The binder, an antibody Fv, covers a patch of strands and adjoining loops on a tRNA-binding protein from Allomuricauda aquimarina. This surface mixes exposed nonpolar side chains with charged ones. All structures and binding changes here are a model's predictions, not experimental observations.

Target: MLIPTFGVQLIYRMEQSEQEKLNWSEFMKVEMRVGTIISAEKFKEVRNPAYKMIVDFGPFGTRKTSAQITKLYTPEELVGKQVIAVLNFPPKQIATIMSECLVMGCVGDEKEVTLI

Starting binder: VH: QVQLQQSGPELVRPGVSVKISCKGSGYTITDYFMHWVKQSHAKSLEWIGVFLPETGYANYNQKFKGRATMTVDKSSSTAYMELARLTSEDSAIYYCARGPDATRSDRLMAYWGQGTSVTVSS VL: DIVLTQSPASLAVSLGQRATISCRASESLSYDGRNFMNWFQQKPGQPPKLLISAATKLQSGVPARFIGSGSGTDFSLNIHPVEEDDTAMYFCQQTYTRPLTFGGGTKLEIK

The predicted pose of the binder on its target:
Amino acid sequence: MLIPTFGVQLIYRMEQSEQEKLNWSEFMKVEMRVGTIISAEKFKEVRNPAYKMIVDFGPFGTRKTSAQITKLYTPEELVGKQVIAVLNFPPKQIATIMSECLVMGCVGDEKEVTLI
Amino acid sequence: QVQLQQSGPELVRPGVSVKISCKGSGYTITDYFMHWVKQSHAKSLEWIGVFLPETGYANYNQKFKGRATMTVDKSSSTAYMELARLTSEDSAIYYCARGPDATRSDRLMAYWGQGTSVTVSS
Amino acid sequence: DIVLTQSPASLAVSLGQRATISCRASESLSYDGRNFMNWFQQKPGQPPKLLISAATKLQSGVPARFIGSGSGTDFSLNIHPVEEDDTAMYFCQQTYTRPLTFGGGTKLEIK
Repeated sequence: MLIPTFGVQLIYRMEQSEQEKLNWSEFMKVEMRVGTIISAEKFKEVRNPAYKMIVDFGPFGTRKTSAQITKLYTPEELVGKQVIAVLNFPPKQIATIMSECLVMGCVGDEKEVTLI
Repeated sequence: QVQLQQSGPELVRPGVSVKISCKGSGYTITDYFMHWVKQSHAKSLEWIGVFLPETGYANYNQKFKGRATMTVDKSSSTAYMELARLTSEDSAIYYCARGPDATRSDRLMAYWGQGTSVTVSS
Repeated sequence: DIVLTQSPASLAVSLGQRATISCRASESLSYDGRNFMNWFQQKPGQPPKLLISAATKLQSGVPARFIGSGSGTDFSLNIHPVEEDDTAMYFCQQTYTRPLTFGGGTKLEIK
């Protein structure tokens, strides 16, 4: 069981019931934007391996976050990479940083996370 | 309760550098972007750049890149802006500024220091 | 860089009347339903004070008689009714692109 982090929580594998479907208004409540990672480094203060990152969303500002994406990515690979993130969650304190967005990824086998 | 206290007036000769301090209190200086703004005599406001103390990330206005250097001393909660190779056009009031509590945006300036007057005269 | 042109450069208004300050941007400051324009007030000897963000969002502690409006390239700050305490310089600022830029300022005096 993975402990959710604010930065990589959006991937949700949900068994779609025949009785309940997502509607457009629910989807539109999620503010997703493209950002460019401008800094990434090991997040030493947390128990699970993670990076703390800074992501630039252009006019919507630059935000700090963390993500448990250490299995498939190095910090050097991450800088300059474009990602999709959710911007309208409340900020969350994660160890020493105030996380301000959720970088989206797909969880694969063995807790591997592929960035969208 | 957030306060930004800047260093006092500077009178310097052309060609030297000046280093202005901005001490932050009432918050953790490493959690927020810090802006620096120049106000030349009589009006004009110019954004010098923005700096994140925790990581050393900086974005400078191209006009000041190579002459302005933004730094921090985390232990004293003090940010610095150094401007090199001063000319009379650099005579101005220099401000530090921080964004509002609710965002962590590097685009808003809600709390301002009192300003530091720099006079460059030969 | 995005150039902001304020008008008028100075303006004198009687107590209780309306003051209107315009700011025109060299490029649109509107994107995805948001306006990346701020207004500042600066009284003599003081740093700038943020009044309005996002073109219309009044900052905490700022009186409701300050009203921001506009979109695209054309924005305005209205002050009604004008009070003696409103004697100041007023600046618009764009936050759409770096470098962040300011208008040249408008001096408001009370007659």

Numbering runs sequentially along each chain. Binder residues are marked VH or VL, and each step is compared with the parent, the best design so far.

## Step 1: VH 31, VL 96

With D to E at VH position 31 and Y to L at VL position 96, predicted recognition of the target is intact. VH 31 only grazes target K64 with either acid. VL L96 rests against target P59 as the tyrosine does, suggesting that this contact needs no aromatic ring. The starting design remains the parent.

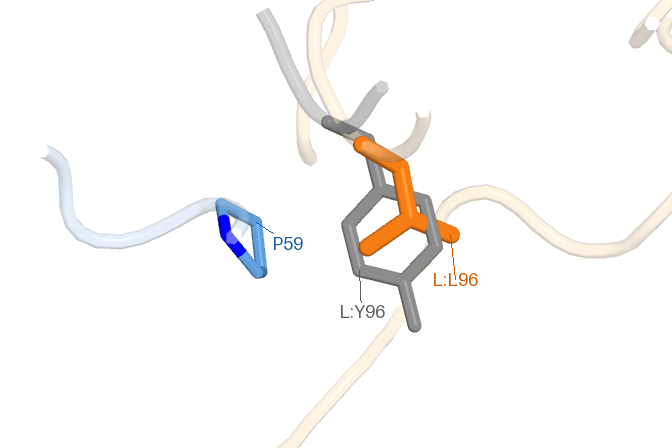
Y to L at VL 96 beside target P59, with the old side chain gray, the new one orange and target residues blue. Each close-up shows one of several predicted models, with close polar atoms joined by dashes; the discussion ignores those that don't recur across predictions.

## Step 2: VH 55, VL 96

The changes are T to E at VH position 55 and Y to I at VL position 96. The computed outcome is essentially no change. VH E55 still lies against target I54, a nonpolar partner with little use for a charge, and VL I96 keeps the contact with target P59. Neither is kept.

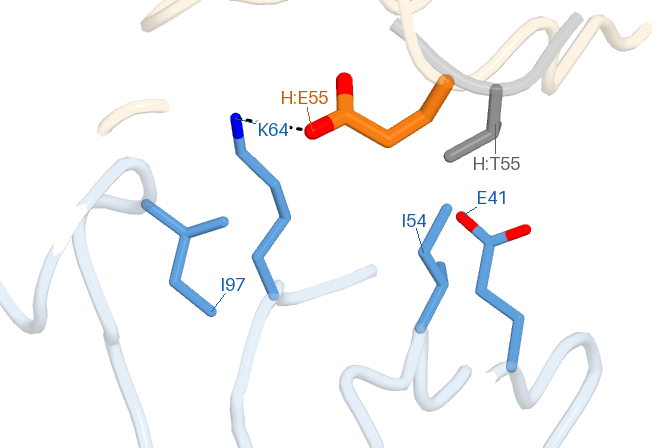
T to E at VH 55, with target E41, I54, K64 and I97.

## Step 3: VH 52, VL 96

By the model's reckoning, N for L at VH position 52, with Y to L at VL position 96, makes a far weaker binder. The variant cannot be placed reliably, so its contacts are unknown. The parent's VH L52 touches target I54 and K64. Since VL L96 is tolerated in step 1, the polar asparagine is the likelier cause. The parent stands.

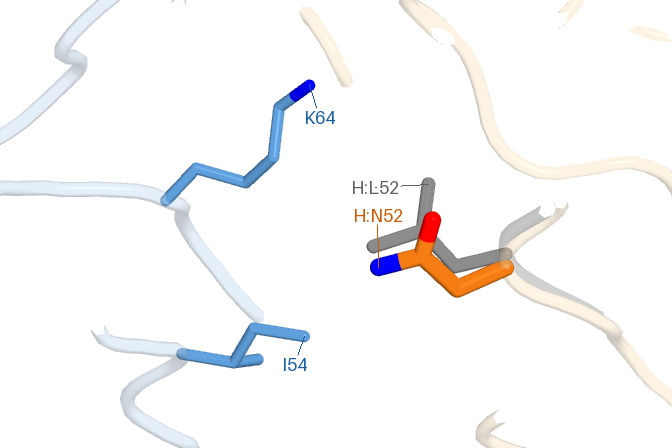
L to N at VH 52, overlaid on the parent's pose, with target I54 and K64.

## Step 4: VH 107, VL 34

With R to F at VH position 107 and R to G at VL position 34, predicted recognition is much poorer, and the binding position is uncertain. In the parent, VH R107 hydrogen-bonds to the backbone of target G58 and lies along P59. VL R34 pairs with target E31 and touches F60. Phenylalanine cannot donate that hydrogen bond and glycine has no side chain, so either could matter. Both are dropped.

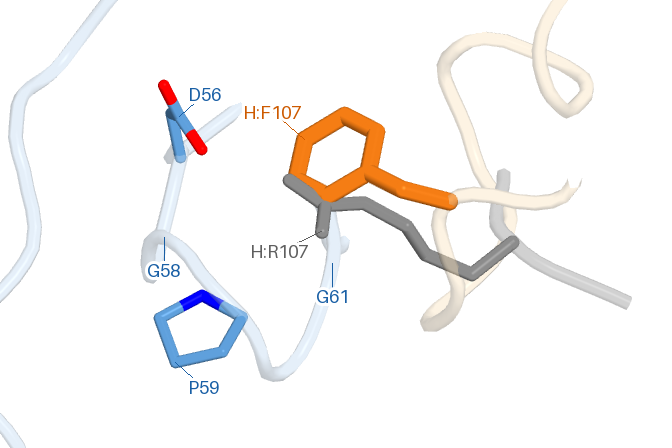
R to F at VH 107, with target D56, G58, P59 and G61.

## Step 5: VH 30, VL 36 and 98

This step brings T to M at VH position 30, F to G at VL position 36 and R to Y at VL position 98. Predicted binding declines steeply, leaving no dependable complex. VH T30 is peripheral, but VL F36 covers target P59 and F60, and VL R98 bonds to target D56 and T62. Stripping away the ring plausibly costs nonpolar contact, though no change is isolated or retained.

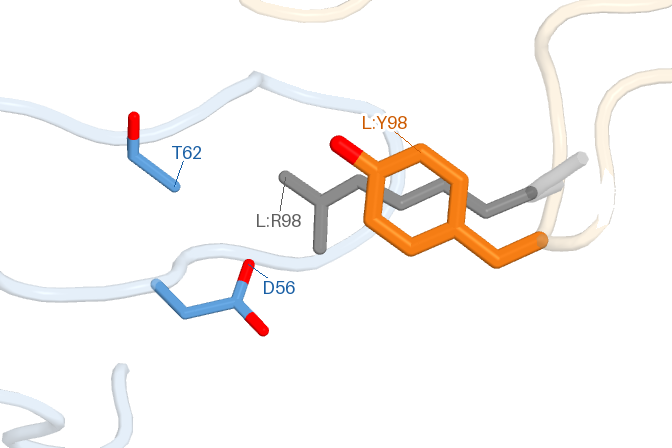
R to Y at VL 98, with target D56 and T62.

## Step 6: VH 54, 104 and 107

The model rates a VH variant with E to L at position 54, R to G at 104 and R to E at 107 far below the parent. It finds no convincing placement. The changes remove the charges through which VH E54 pairs with target K52 and K64 and VH R104 with target E100, and put an acid near target D56. That probably spoils the charge match, and the variant is discarded.

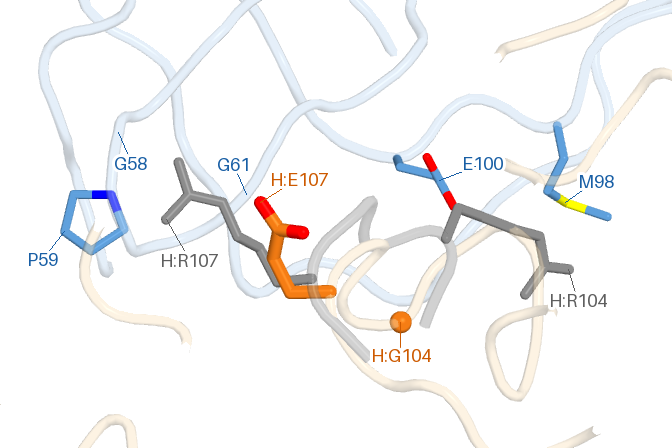
R to G at VH 104 and R to E at VH 107, overlaid on the parent's pose, with target G58, P59, G61, M98 and E100.

## Step 7: VH 52, VL 98

With L to I at VH position 52 and R to G at VL position 98, computed recognition is far poorer, and the fit is unresolved. Isoleucine branches nearer the backbone than leucine and may sit differently beside target I54. Glycine gives up the salt bridge to target D56 and adds flexibility. Neither change is carried forward.

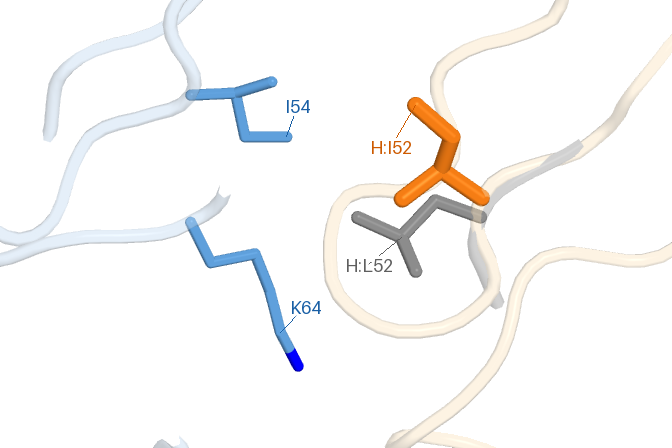
L to I at VH 52, overlaid on the parent's pose, with target I54 and K64.

## Step 8: VH 52 and 106, VL 36

Here the changes are L to F at VH position 52, D to T at VH position 106 and F to Y at VL position 36. The predicted outcome is a large decline, without a trustworthy structure. The parent's VH D106 hydrogen-bonds to target T62. The other changes add bulk near target I54 and a hydroxyl near P59 and F60, so crowding is possible. The parent is unchanged.

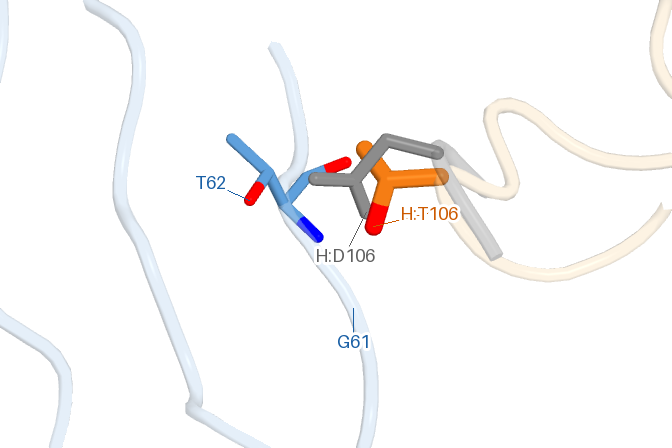
D to T at VH 106, overlaid on the parent's pose, with target G61 and T62.

## Step 9: VH 57, VL 98

By the model's estimate, Y to V at VH position 57 with R to S at VL position 98 gives a much weaker binder, whose orientation is unclear. VH Y57 leans on target I38, and VL R98 reaches target D56. Both replacements are shorter and may fall short of those partners. They are set aside.

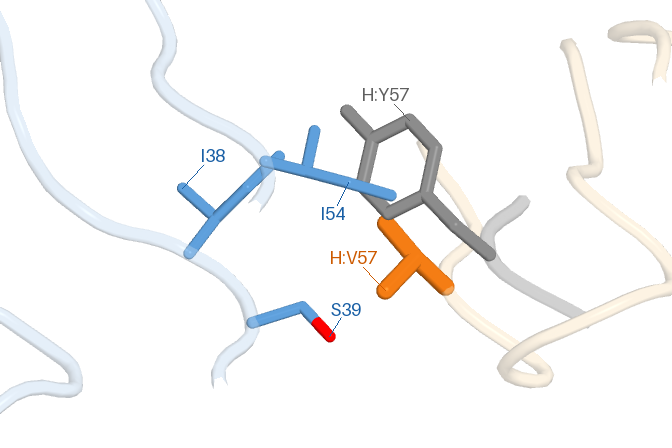
Y to V at VH 57, with target I38, S39 and I54.

## Step 10: VH 99 and 106

With G to A at VH position 99 and D to T at VH position 106, predicted recognition is better. VH 99 has no lasting target contact either way. VH T106 still touches target T62 but loses the aspartate's hydrogen bonds, while the backbone of VH T103 now bonds to T62. VH T55 gains target S39, VH L52 loses its contacts, and VH E54 lets go of target K52.

Alanine may stiffen CDR-H3, and threonine removes a charge near target D56, but their effects cannot be separated. This variant becomes the parent.

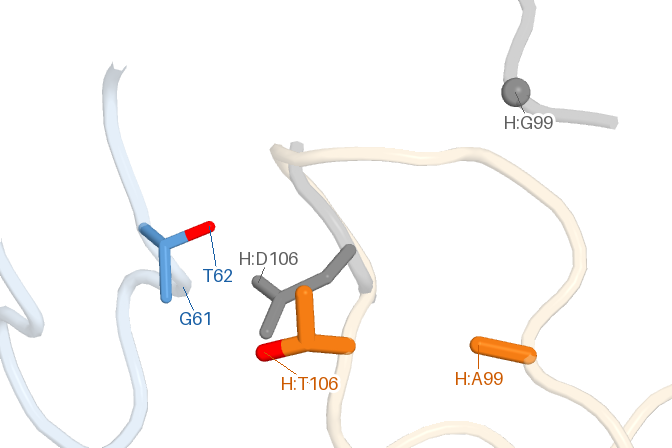
D to T at VH 106 and G to A at VH 99, with target G61 and T62.

## Step 11: VL 36, 96 and 98

VL receives F to R at position 36, Y to D at 96 and R to K at 98. Modelled binding falls sharply, and no placement is reliable. VL R98 only brushes target D56 in this parent. The likelier problem is that charges replace the rings lying against nonpolar target P59 and F60. None of the changes stays.

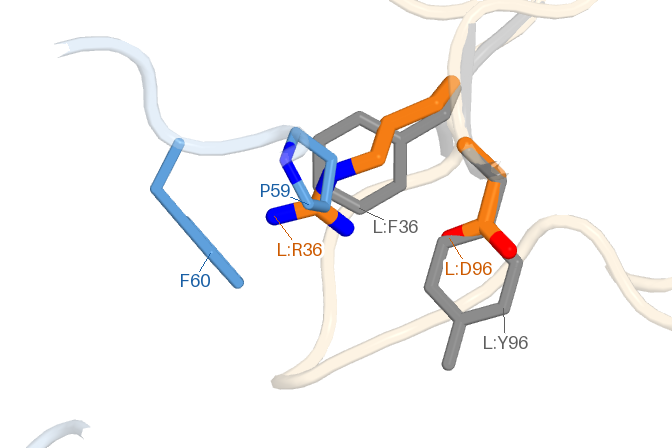
F to R at VL 36 and Y to D at VL 96, overlaid on the parent's pose, with target P59 and F60.

## Step 12: VH 103, 104 and 106

The model judges a VH variant with T to S at position 103, R to S at 104 and T to P at 106 a far weaker binder, with uncertain geometry. Serine cannot replace the salt bridge from VH R104 to target E100. Proline may also distort the loop that holds VH 103 against target T62. The parent is retained.

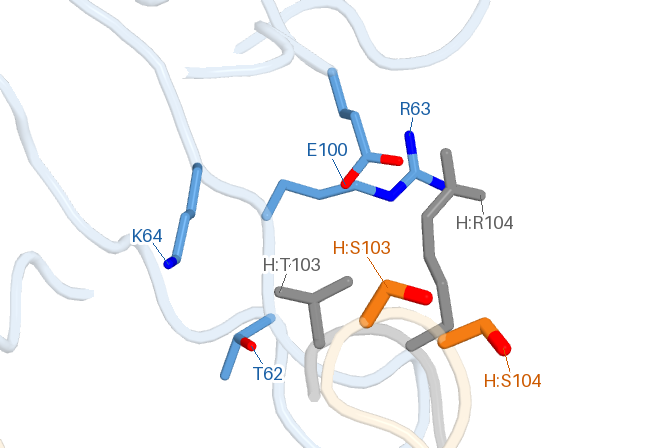
T to S at VH 103 and R to S at VH 104, overlaid on the parent's pose, with target T62, R63, K64 and E100.

## Step 13: VH 103, VL 31 and 96

With T to S at VH position 103, Y to I at VL position 31 and Y to L at VL position 96, predicted recognition improves. VH S103 keeps the backbone-to-backbone hydrogen bond with target T62 and the bond to E100, but loses another bond to T62. VL I31 and L96 meet target F60 and P59, as the tyrosines do. These contacts do not explain the gain. All three changes enter the new parent.

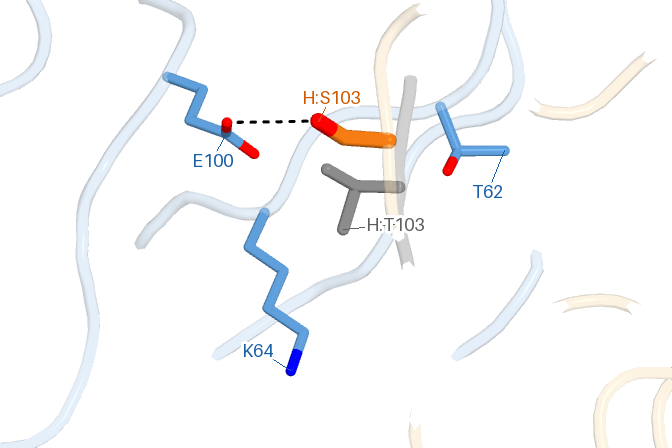
T to S at VH 103, with target T62, K64 and E100.

## Step 14: VH 55, VL 34 and 98

The changes are T to I at VH position 55, R to I at VL position 34 and R to L at VL position 98. The predicted outcome is an improvement. VH T55 touches only target S39, whereas I55 spans I38, S39 and I54, a largely nonpolar patch suited to isoleucine. VL I34 gives up the salt bridge to target E31 and most contact with F60, but ends a likely repulsion from R33. VL L98 loses target D56, so that salt bridge appears dispensable.

Elsewhere, VH T106 gains target G61, VH S103 and R107 lose their hydrogen bonds to target E100 and G58, and VL L96 leaves target P59. The changes share the credit and form the next parent.

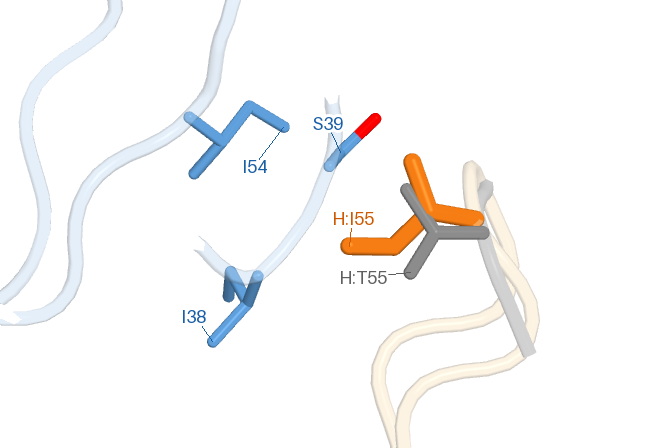
T to I at VH 55, with target I38, S39 and I54.

## Step 15: VL 30 and 57

By the model's reckoning, S to L at VL position 30 with K to N at VL position 57 binds about as well as the parent. Neither position contacts the target consistently before or after, which probably explains the result, although VH T106 slips off target G61. Neither change is adopted.

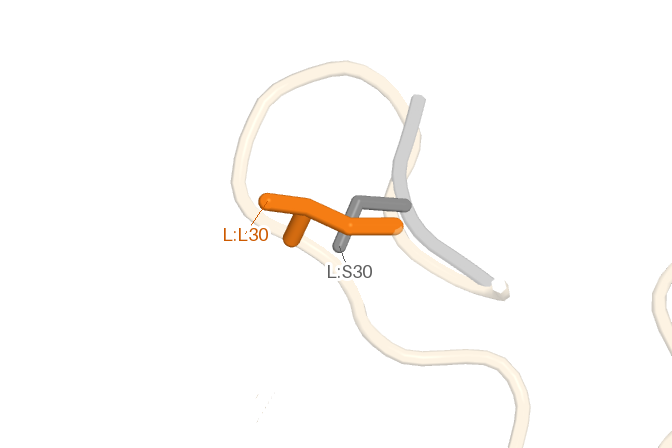
S to L at VL 30, with no target residue close enough to draw.

## Step 16: VH 31 and 102, VL 30

With D to E at VH position 31, A to S at VH position 102 and S to L at VL position 30, computed recognition is about the same. VH 102 just skims target T62 with either side chain, and the other positions stay clear of the target. The parent stands.

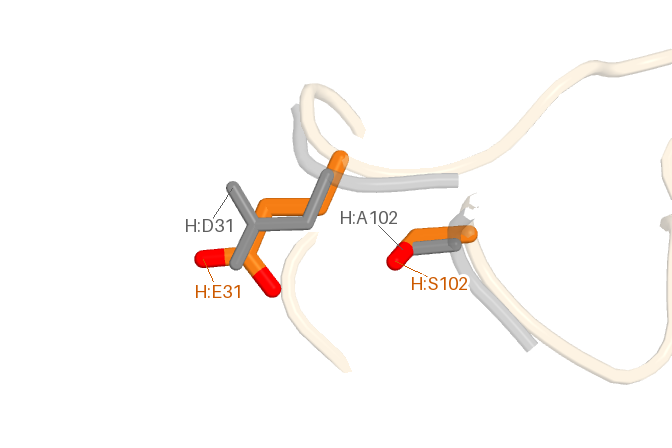
A to S at VH 102 and D to E at VH 31, with no target residue close enough to draw.

## What the target wants

The best design comes from step 14 and includes the changes of steps 10 and 13. It is predicted to bind far better than the starting design, with moderate confidence in its interface.

Final binder: VH: QVQLQQSGPELVRPGVSVKISCKGSGYTITDYFMHWVKQSHAKSLEWIGVFLPEIGYANYNQKFKGRATMTVDKSSSTAYMELARLTSEDSAIYYCARAPDASRSTRLMAYWGQGTSVTVSS VL: DIVLTQSPASLAVSLGQRATISCRASESLSIDGINFMNWFQQKPGQPPKLLISAATKLQSGVPARFIGSGSGTDFSLNIHPVEEDDTAMYFCQQTLTLPLTFGGGTKLEIK

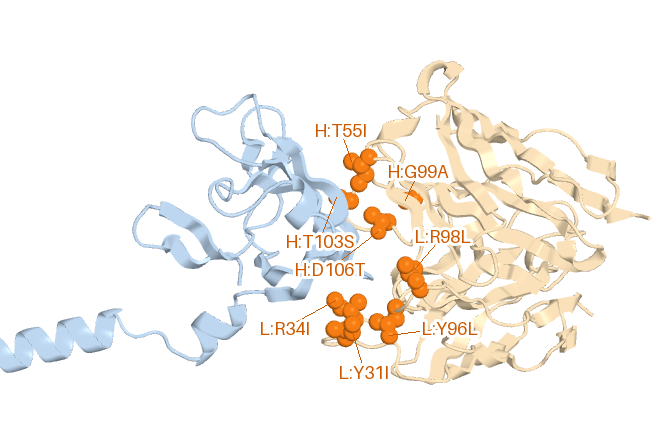
The final complex, target pale blue and binder pale orange, with side chains that differ from the start as orange spheres.

The predictions favor nonpolar cover on two patches: VH I55 and Y57 over the target's I38 and I54 region, and VL I31, VL F36 and VH R107 over target P59 and F60. Between them, VH F33 touches target T62, VH T106 meets G61, and a small hydroxyl residue at VH 103 bonds to T62 through its backbone. Opposite charges complete the interface, pairing VH E54 with target K64, VH R104 with E100, and VL D32 with R33.

The predictions argue against replacing VH L52, R104, R107 or VL F36, though these are only tested alongside other changes and L52 has no final contact. They also suggest avoiding glycine at contact positions, proline at VH 106 and charges at VL 36 and 96.